# Design review: a minibinder against the RimO N-terminal domain

The binder covers an exposed β-strand, its flanking helices and nearby loops on the MTTase N-terminal domain of ribosomal protein uS12 methylthiotransferase RimO, from Campylobacter jejuni subsp. jejuni serotype O:2.

Target sequence: SKLYLMSLGCNKNLVDSEIMLGHLSAYELCDEPSKADVLIVNTCGFIDSAKKESINAILDLHEQRKKDSLLVVTGCLMQRYREELMKELPEVDLFTGVGDYERIDEMILKKTN

Starting 63-residue minibinder: GFIPAYRWYREGEEVIRILKYIELENSVRVLLRAEKNGRSRYYLKDFSKEEYEELIAKSHREQ

Predicted starting complex, target first:
Amino acid sequence: SKLYLMSLGCNKNLVDSEIMLGHLSAYELCDEPSKADVLIVNTCGFIDSAKKESINAILDLHEQRKKDSLLVVTGCLMQRYREELMKELPEVDLFTGVGDYERIDEMILKKTN
Amino acid sequence: GFIPAYRWYREGEEVIRILKYIELENSVRVLLRAEKNGRSRYYLKDFSKEEYEELIAKSHREQ
Repeated sequence: SKLYLMSLGCNKNLVDSEIMLGHLSAYELCDEPSKADVLIVNTCGFIDSAKKESINAILDLHEQRKKDSLLVVTGCLMQRYREELMKELPEVDLFTGVGDYERIDEMILKKTN
Repeated sequence: GFIPAYRWYREGEEVIRILKYIELENSVRVLLRAEKNGRSRYYLKDFSKEEYEELIAKSHREQ
């Protein structure tokens, strides 16, 4: 399976993204959203503009992704806006938080059954 | 396993970070991060040994 991983914003998100990659080693990283079976957006939530930028990035990937792919949203924005994002973004297949990085592979597998 | 590289170079509008690599039998597998407009993506690419040396030569060390 092919994985597209996008990180938004800050250095903490970059560190967290590398941690997630360590738990997703069974996936082949790919450079194009339209070729991915799983797409993960690691969002930033530290400033007001980061919410809008994160939503725009999520929607951009949704427009580019394969029909049967899984769109996953995680990161700091979920800590502050989980319920709101779940209502606003029915396009997203799986929402996870910063505490879920070590079990991200299990959560994805559950959704792709 | 993978060895950290801590280097970068420009390719068009993107900054490409060379994060880490591992030597394979006939190639070098490199983890890269492409950055543009506050968005980053991660991907792996295999280089011949000569291509990897050229990649390193054109890159810059991170602070």

The binder's fourth strand pairs with the target strand through backbone hydrogen bonds, from binder Ser40 to target Ser7 and from binder Tyr42 to target Leu5. Binder positions 39 to 44 lie on this fourth strand, and positions 29 and 33 on the third.

Nothing here is measured in a lab: the structures are predicted, and each effect is judged from the computed interface. Each variant is made from the current lead, the best design so far, and compared with it.

## 1. p.Arg41Pro

With p.Arg41Pro, the modelled interface deteriorates. Binder Arg41 rests against target Tyr4 and forms a salt bridge with target Asp31, whereas the proline variant cannot be placed reliably. Proline lacks a backbone NH and fits poorly within sheets, so it may distort the pairing strand.

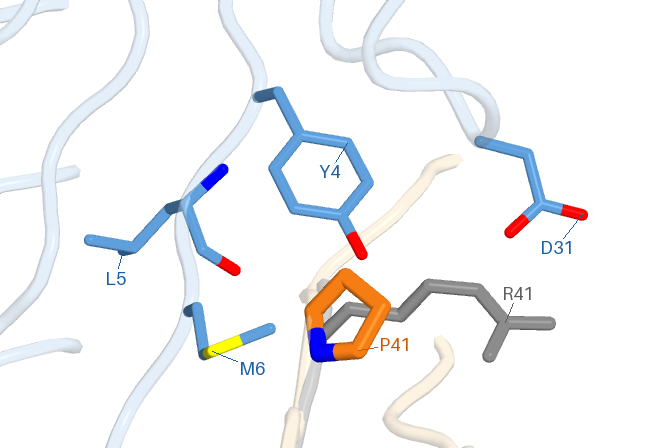
Close-up of p.Arg41Pro laid onto the earlier design's pose, with the old side chain gray, the new one orange and target Tyr4, Met6 and Asp31 blue. The close-ups each come from a single predicted structure, whose polar contacts are dashed; only those that persist from model to model count as bonds in the text.

## 2. p.Arg39Glu

The p.Arg39Glu variant ranks lower. Binder Arg39 lies across target Met6, Leu8 and Ala57 and pairs its charge with target Asp60. Glutamate yields no dependable pose, plausibly because it is shorter and puts a negative charge beside that aspartate.

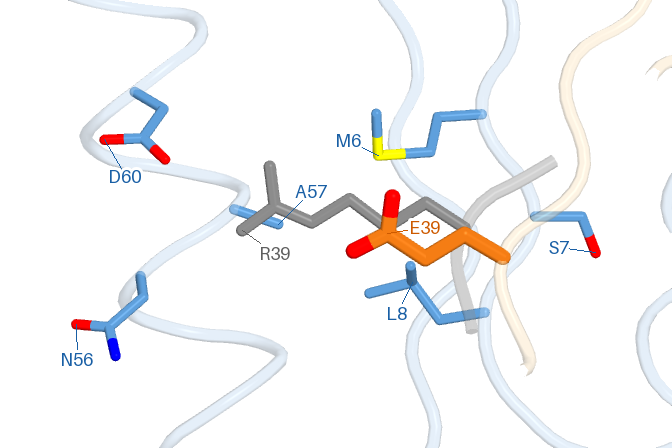
Binder p.Arg39Glu beside target Met6, Leu8, Ala57 and Asp60.

## 3. p.Tyr42Ile

The substitution p.Tyr42Ile ranks below the current lead. Binder Tyr42 nestles among target Leu5, Ser17, Glu18 and Leu21 and hydrogen-bonds to the backbone of target Leu14. With isoleucine the binder's placement is uncertain, perhaps for want of the ring's reach and its hydroxyl.

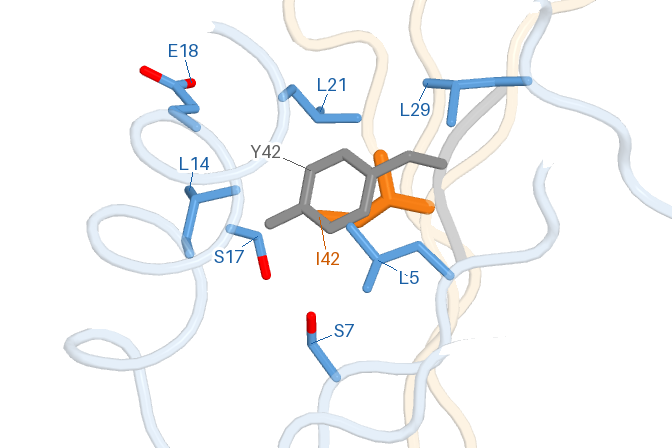
Binder p.Tyr42Ile among target Leu5, Leu14, Ser17, Glu18 and Leu21.

## 4. p.Arg33Gly

The ranking is about unchanged by p.Arg33Gly, which is not kept. Glycine gives up the arginine's contact with target Leu14 and salt bridge to target Glu18, and binder Arg41 loses its own salt bridge. Binder Tyr42 trades its hydrogen bonds to target Leu5 and Leu14 for packing and hydrogen bonding with target Ser7, which may compensate.

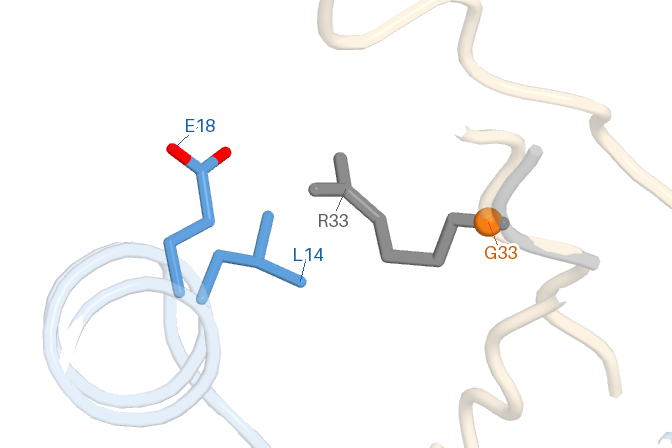
Binder p.Arg33Gly near target Leu14 and Glu18.

## 5. p.Arg33Asp + p.Arg41Met

Together, p.Arg33Asp + p.Arg41Met rank far lower. The arginines that bridge to target Glu18 and Asp31 are both removed, and no trustworthy pose emerges. A more negative binder face may suit these acidic residues poorly, but the effect cannot be assigned to either substitution.

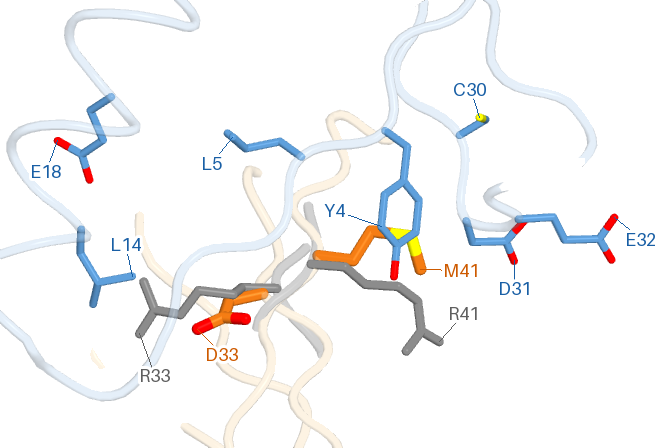
Binder p.Arg33Asp + p.Arg41Met with target Tyr4, Leu14, Glu18 and Asp31.

## 6. p.Arg33Glu + p.Ser40Gly

The pair p.Arg33Glu + p.Ser40Gly ranks about level and is set aside. Binder Glu33 still touches target Leu14 and hydrogen-bonds to target Ser7, while Gly40 preserves the backbone pairing. The salt bridges to target Glu18 and Asp31 disappear. Binder Tyr42 exchanges contacts with target Leu14 and Glu18 for Ser7, and binder Leu31 meets target Leu21, so gains may offset losses.

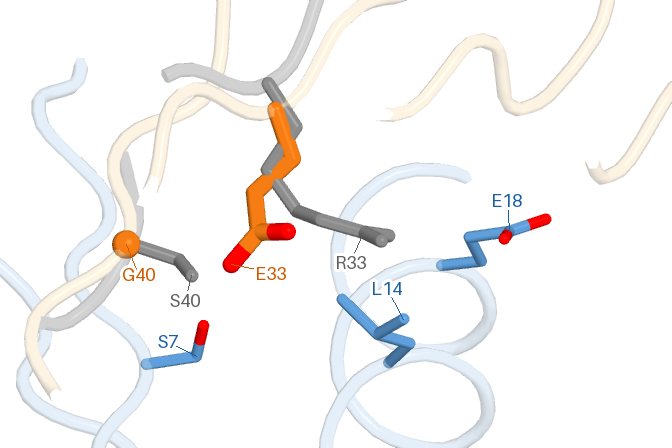
Binder p.Arg33Glu + p.Ser40Gly with target Ser7, Leu14 and Glu18.

## 7. p.Ser40Gln

With p.Ser40Gln, the modelled interface holds steady and the current lead stands. Glutamine retains serine's backbone hydrogen bond to target Ser7 and adds packing against target Ser7 and Leu14. A longer polar side chain seems to fit, though without clear benefit.

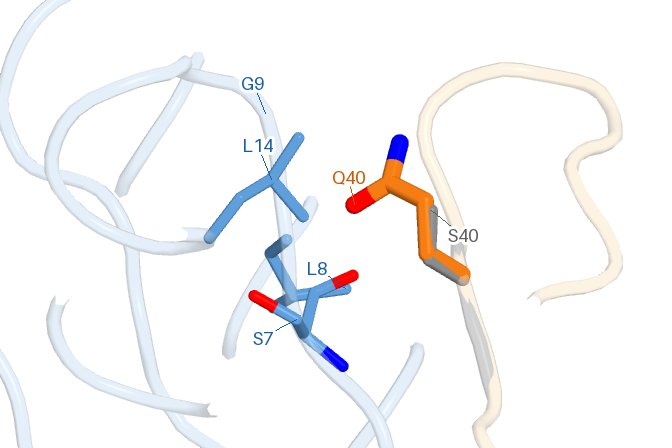
Binder p.Ser40Gln next to target Ser7 and Leu14.

## 8. p.Ser40Leu

The modelled interface deteriorates under p.Ser40Leu. Where serine pairs with the backbone of target Ser7, the leucine variant has no well-defined placement. Since glutamine is tolerated, size alone is an unlikely cause; a branched, nonpolar group may sit badly beside the polar strand edge.

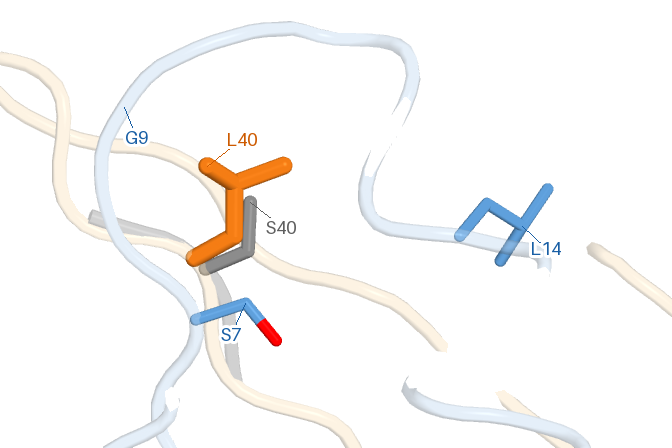
Binder p.Ser40Leu near target Ser7, Gly9 and Leu14.

## 9. p.Arg41Ile

The p.Arg41Ile variant ranks higher and becomes the current lead. Isoleucine forfeits the salt bridge to target Asp31 but still touches that residue and target Tyr4, and now reaches target Met6. Binder Tyr42 also gains a hydrogen bond to target Glu18. A β-branched hydrophobic residue favors strand geometry and probably covers this nonpolar patch better than arginine.

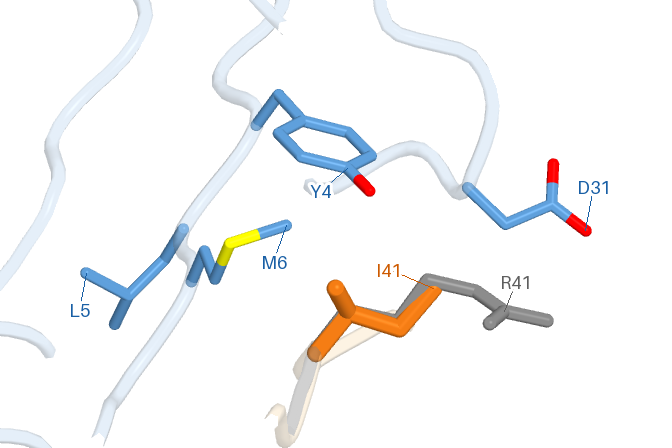
Binder p.Arg41Ile with target Tyr4, Met6 and Asp31.

## 10. p.Tyr42Arg

With p.Tyr42Arg, the design ranks far lower. The tyrosine fills a site between the target's strand and helix, hydrogen-bonding to target Leu14 and Glu18, and arginine leaves the pose unresolved. Although it could in principle pair with the glutamate, its charge likely fits poorly among the surrounding leucines.

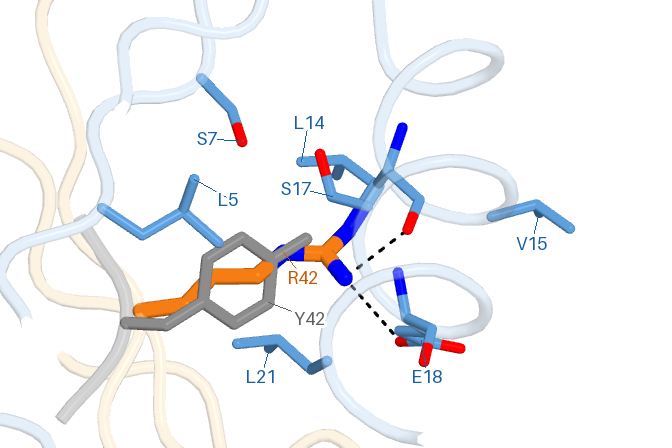
Binder p.Tyr42Arg among target Leu5, Leu14, Glu18 and Leu21.

## 11. p.Tyr42Leu

The modelled interface deteriorates sharply with p.Tyr42Leu. Leucine keeps the backbone hydrogen bond to target Leu5 but none of tyrosine's other contacts, and binder Arg33 loses its salt bridge to target Glu18. Strand pairing and hydrophobicity are apparently insufficient without a side chain that reaches the helix.

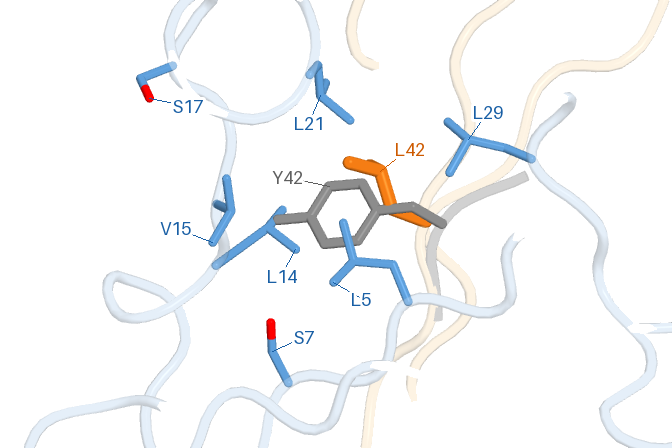
Binder p.Tyr42Leu among target Leu5, Leu14, Ser17 and Leu21.

## 12. p.Tyr42Lys + p.Leu44Arg

The combination p.Tyr42Lys + p.Leu44Arg ranks far below the current lead. Charged residues replace both the well-packed tyrosine and binder Leu44, which touches target Leu29, and the complex cannot be modelled with confidence. Earlier variants suggest that losing tyrosine could suffice, so the effect of Arg44 is unknown.

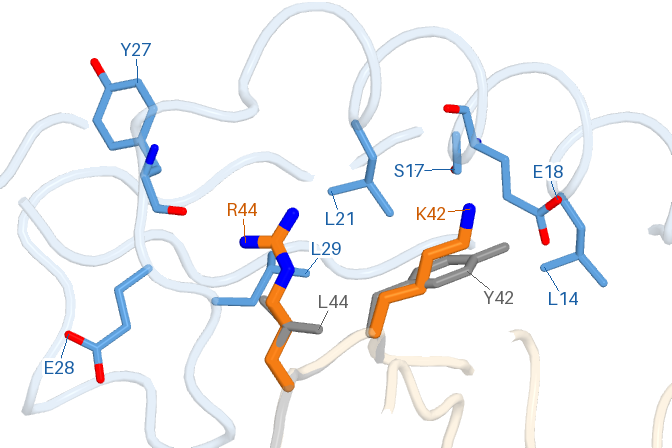
Binder p.Tyr42Lys + p.Leu44Arg laid onto the earlier design's pose, with target Glu18, Leu21 and Leu29.

## 13. p.Tyr43Ile

The p.Tyr43Ile variant ranks about the same and is not adopted. Binder Tyr43 lies against target Cys30 and Asp31, while isoleucine reaches only the aspartate. The hydrogen bond from binder Tyr42 to target Glu18 also goes, suggesting that neither lost contact is essential here.

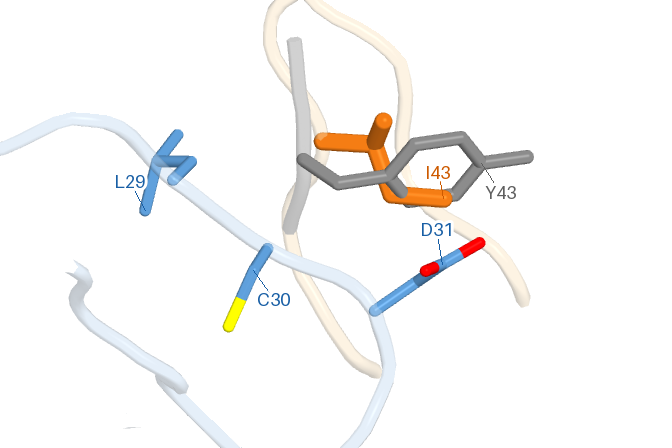
Binder p.Tyr43Ile beside target Leu29, Cys30 and Asp31.

## 14. p.Arg29Lys + p.Ser40Asn

With p.Arg29Lys + p.Ser40Asn, the modelled interface improves, and both substitutions enter the current lead. Binder Asn40 keeps the strand pairing, adds a hydrogen bond to the backbone of target Ser7, and sits against target Ser7 and Leu14. Neither residue at binder position 29 contacts the target consistently. The short amide is therefore the likelier contributor, though it is not tested alone.

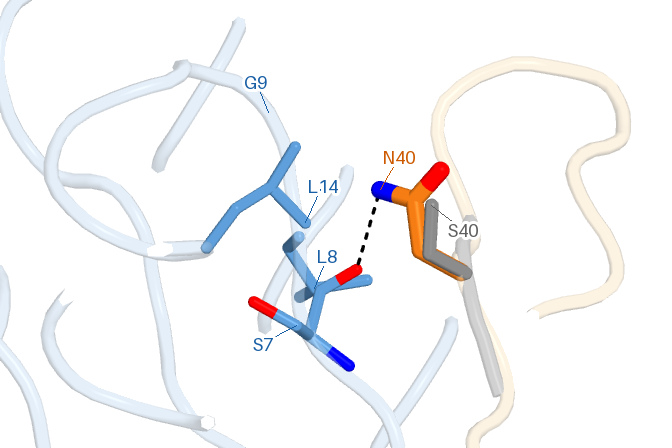
Binder p.Ser40Asn next to target Ser7 and Leu14.

## 15. p.Arg39Leu

The substitution p.Arg39Leu ranks far lower. Leucine still covers target Met6 and Leu8 but loses target Ala57 and the salt bridge to target Asp60. Taken with the glutamate variant, this suggests that the site needs both arginine's long nonpolar stem and its positive tip.

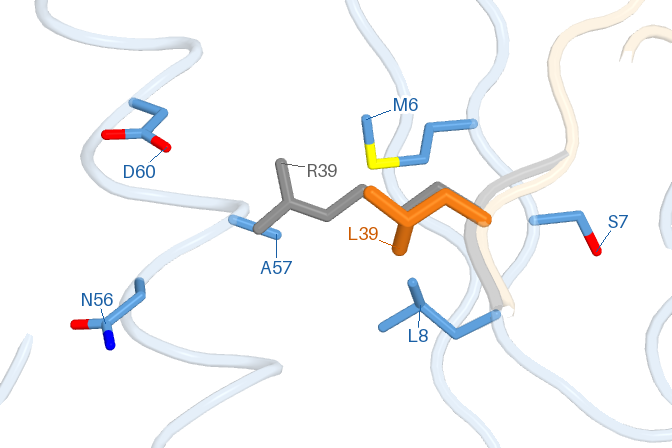
Binder p.Arg39Leu beside target Met6, Leu8, Ala57 and Asp60.

## 16. p.Arg33Asn

Under p.Arg33Asn, the modelled interface deteriorates. Asparagine only grazes target Leu14, and target Glu18 loses both its salt bridge and its hydrogen bond from binder Tyr42. Glycine and, in a double variant, glutamate are tolerated here in the starting design, so the arginine's value may depend on the surrounding sequence.

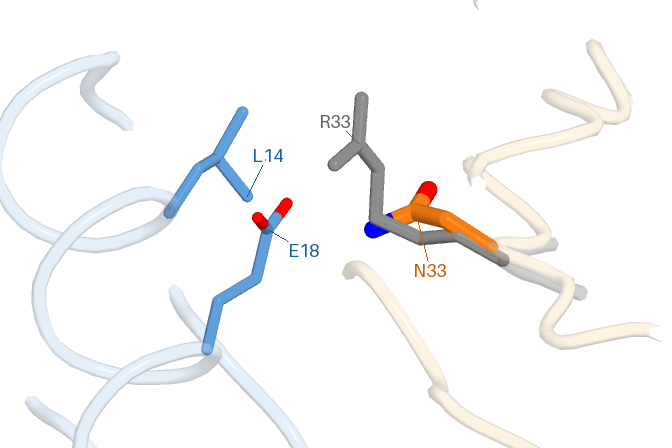
Binder p.Arg33Asn near target Leu14 and Glu18.

## 17. p.Asn40Ser + p.Ile41Arg

Restoring two starting residues with p.Asn40Ser + p.Ile41Arg ranks far lower. Binder Arg41 regains its salt bridge to target Asp31 but leaves target Met6, while Ser40 loses target Leu14 and the extra bond to target Ser7. Binder Tyr42 and Tyr43 also shed contacts. The salt bridge apparently cannot repay these combined losses.

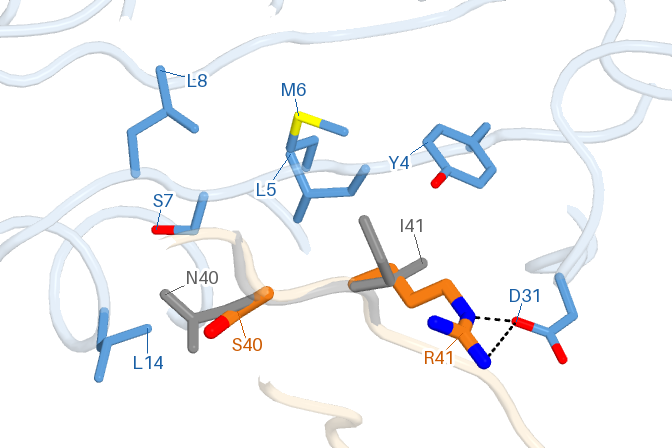
Binder p.Asn40Ser + p.Ile41Arg with target Tyr4, Met6, Ser7 and Asp31.

## 18. p.Ile41Ala + p.Tyr43Met

With p.Ile41Ala + p.Tyr43Met, the modelled interface deteriorates greatly. Alanine keeps target Tyr4 but misses Met6, and methionine keeps target Asp31 but misses Cys30. Binder Tyr42 loses packing with target Leu14 and its bond to target Glu18, although binder Lys45 gains a salt bridge to target Asp31. Since position 43 tolerates isoleucine, alanine is the likelier cause, but neither substitution is isolated.

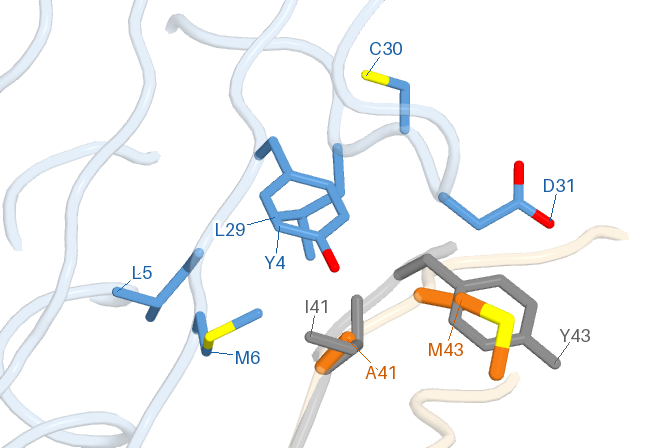
Binder p.Ile41Ala + p.Tyr43Met with target Tyr4, Met6, Cys30 and Asp31.

## 19. p.Leu44Thr

The p.Leu44Thr variant ranks higher and takes over as the current lead. Threonine touches target Leu29 as leucine does, and binder Tyr43 now reaches that residue too. The smaller, β-branched side chain may steady the strand and let its neighbor settle against the target loop.

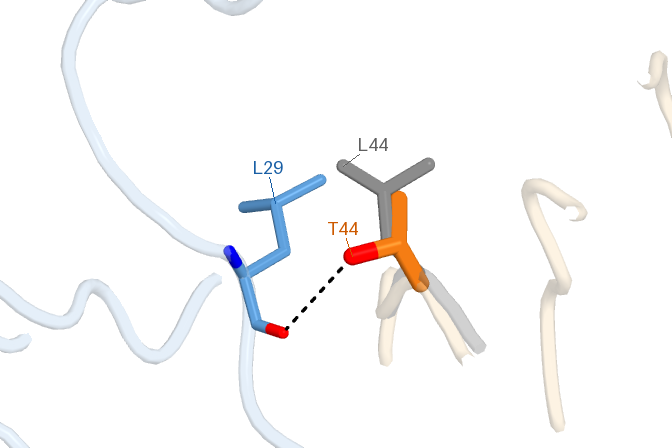
Binder p.Leu44Thr beside target Leu29.

## What the target wants from a binder

The best design overall is variant 19, carrying p.Arg29Lys + p.Ser40Asn + p.Arg41Ile + p.Leu44Thr. It ranks far higher than the start, and its interface is confidently predicted.

Final sequence: GFIPAYRWYREGEEVIRILKYIELENSVKVLLRAEKNGRNIYYTKDFSKEEYEELIAKSHREQ

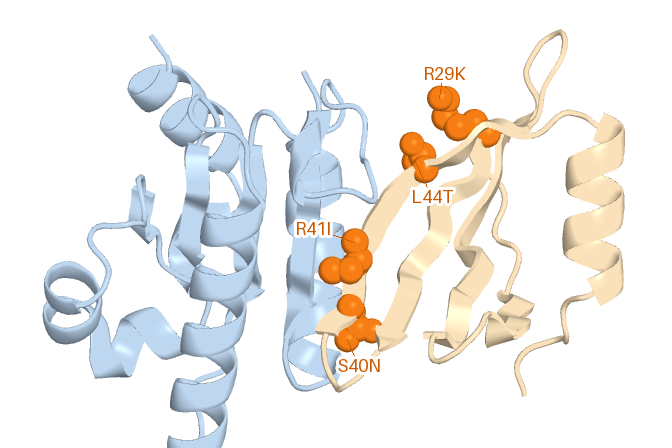
The whole final complex, with the target pale blue, the binder pale orange and side chains that differ from the start as orange spheres.

The predictions favor a binder strand paired with the backbone of target Leu5 and Ser7, with binder positions 39, 41 and 42 carrying the interface. At 39 they favor arginine, which spans target Met6 and Leu8 to reach Asp60. At 41 they favor a β-branched hydrophobic residue covering target Tyr4 and Met6. At 42 they favor tyrosine, whose ring and hydroxyl engage the target helix.

Around this core, the preferred binder residues are threonine at 44, asparagine at 40 (introduced alongside Lys29) and, in the later designs, arginine at 33 facing target Glu18. Position 43 accepts tyrosine or isoleucine.

The predictions argue against glutamate or leucine at binder position 39, leucine at 40, proline and probably alanine at 41, and aliphatic or positively charged replacements at 42. They also disfavor giving up packing against target Met6 for a salt bridge to target Asp31.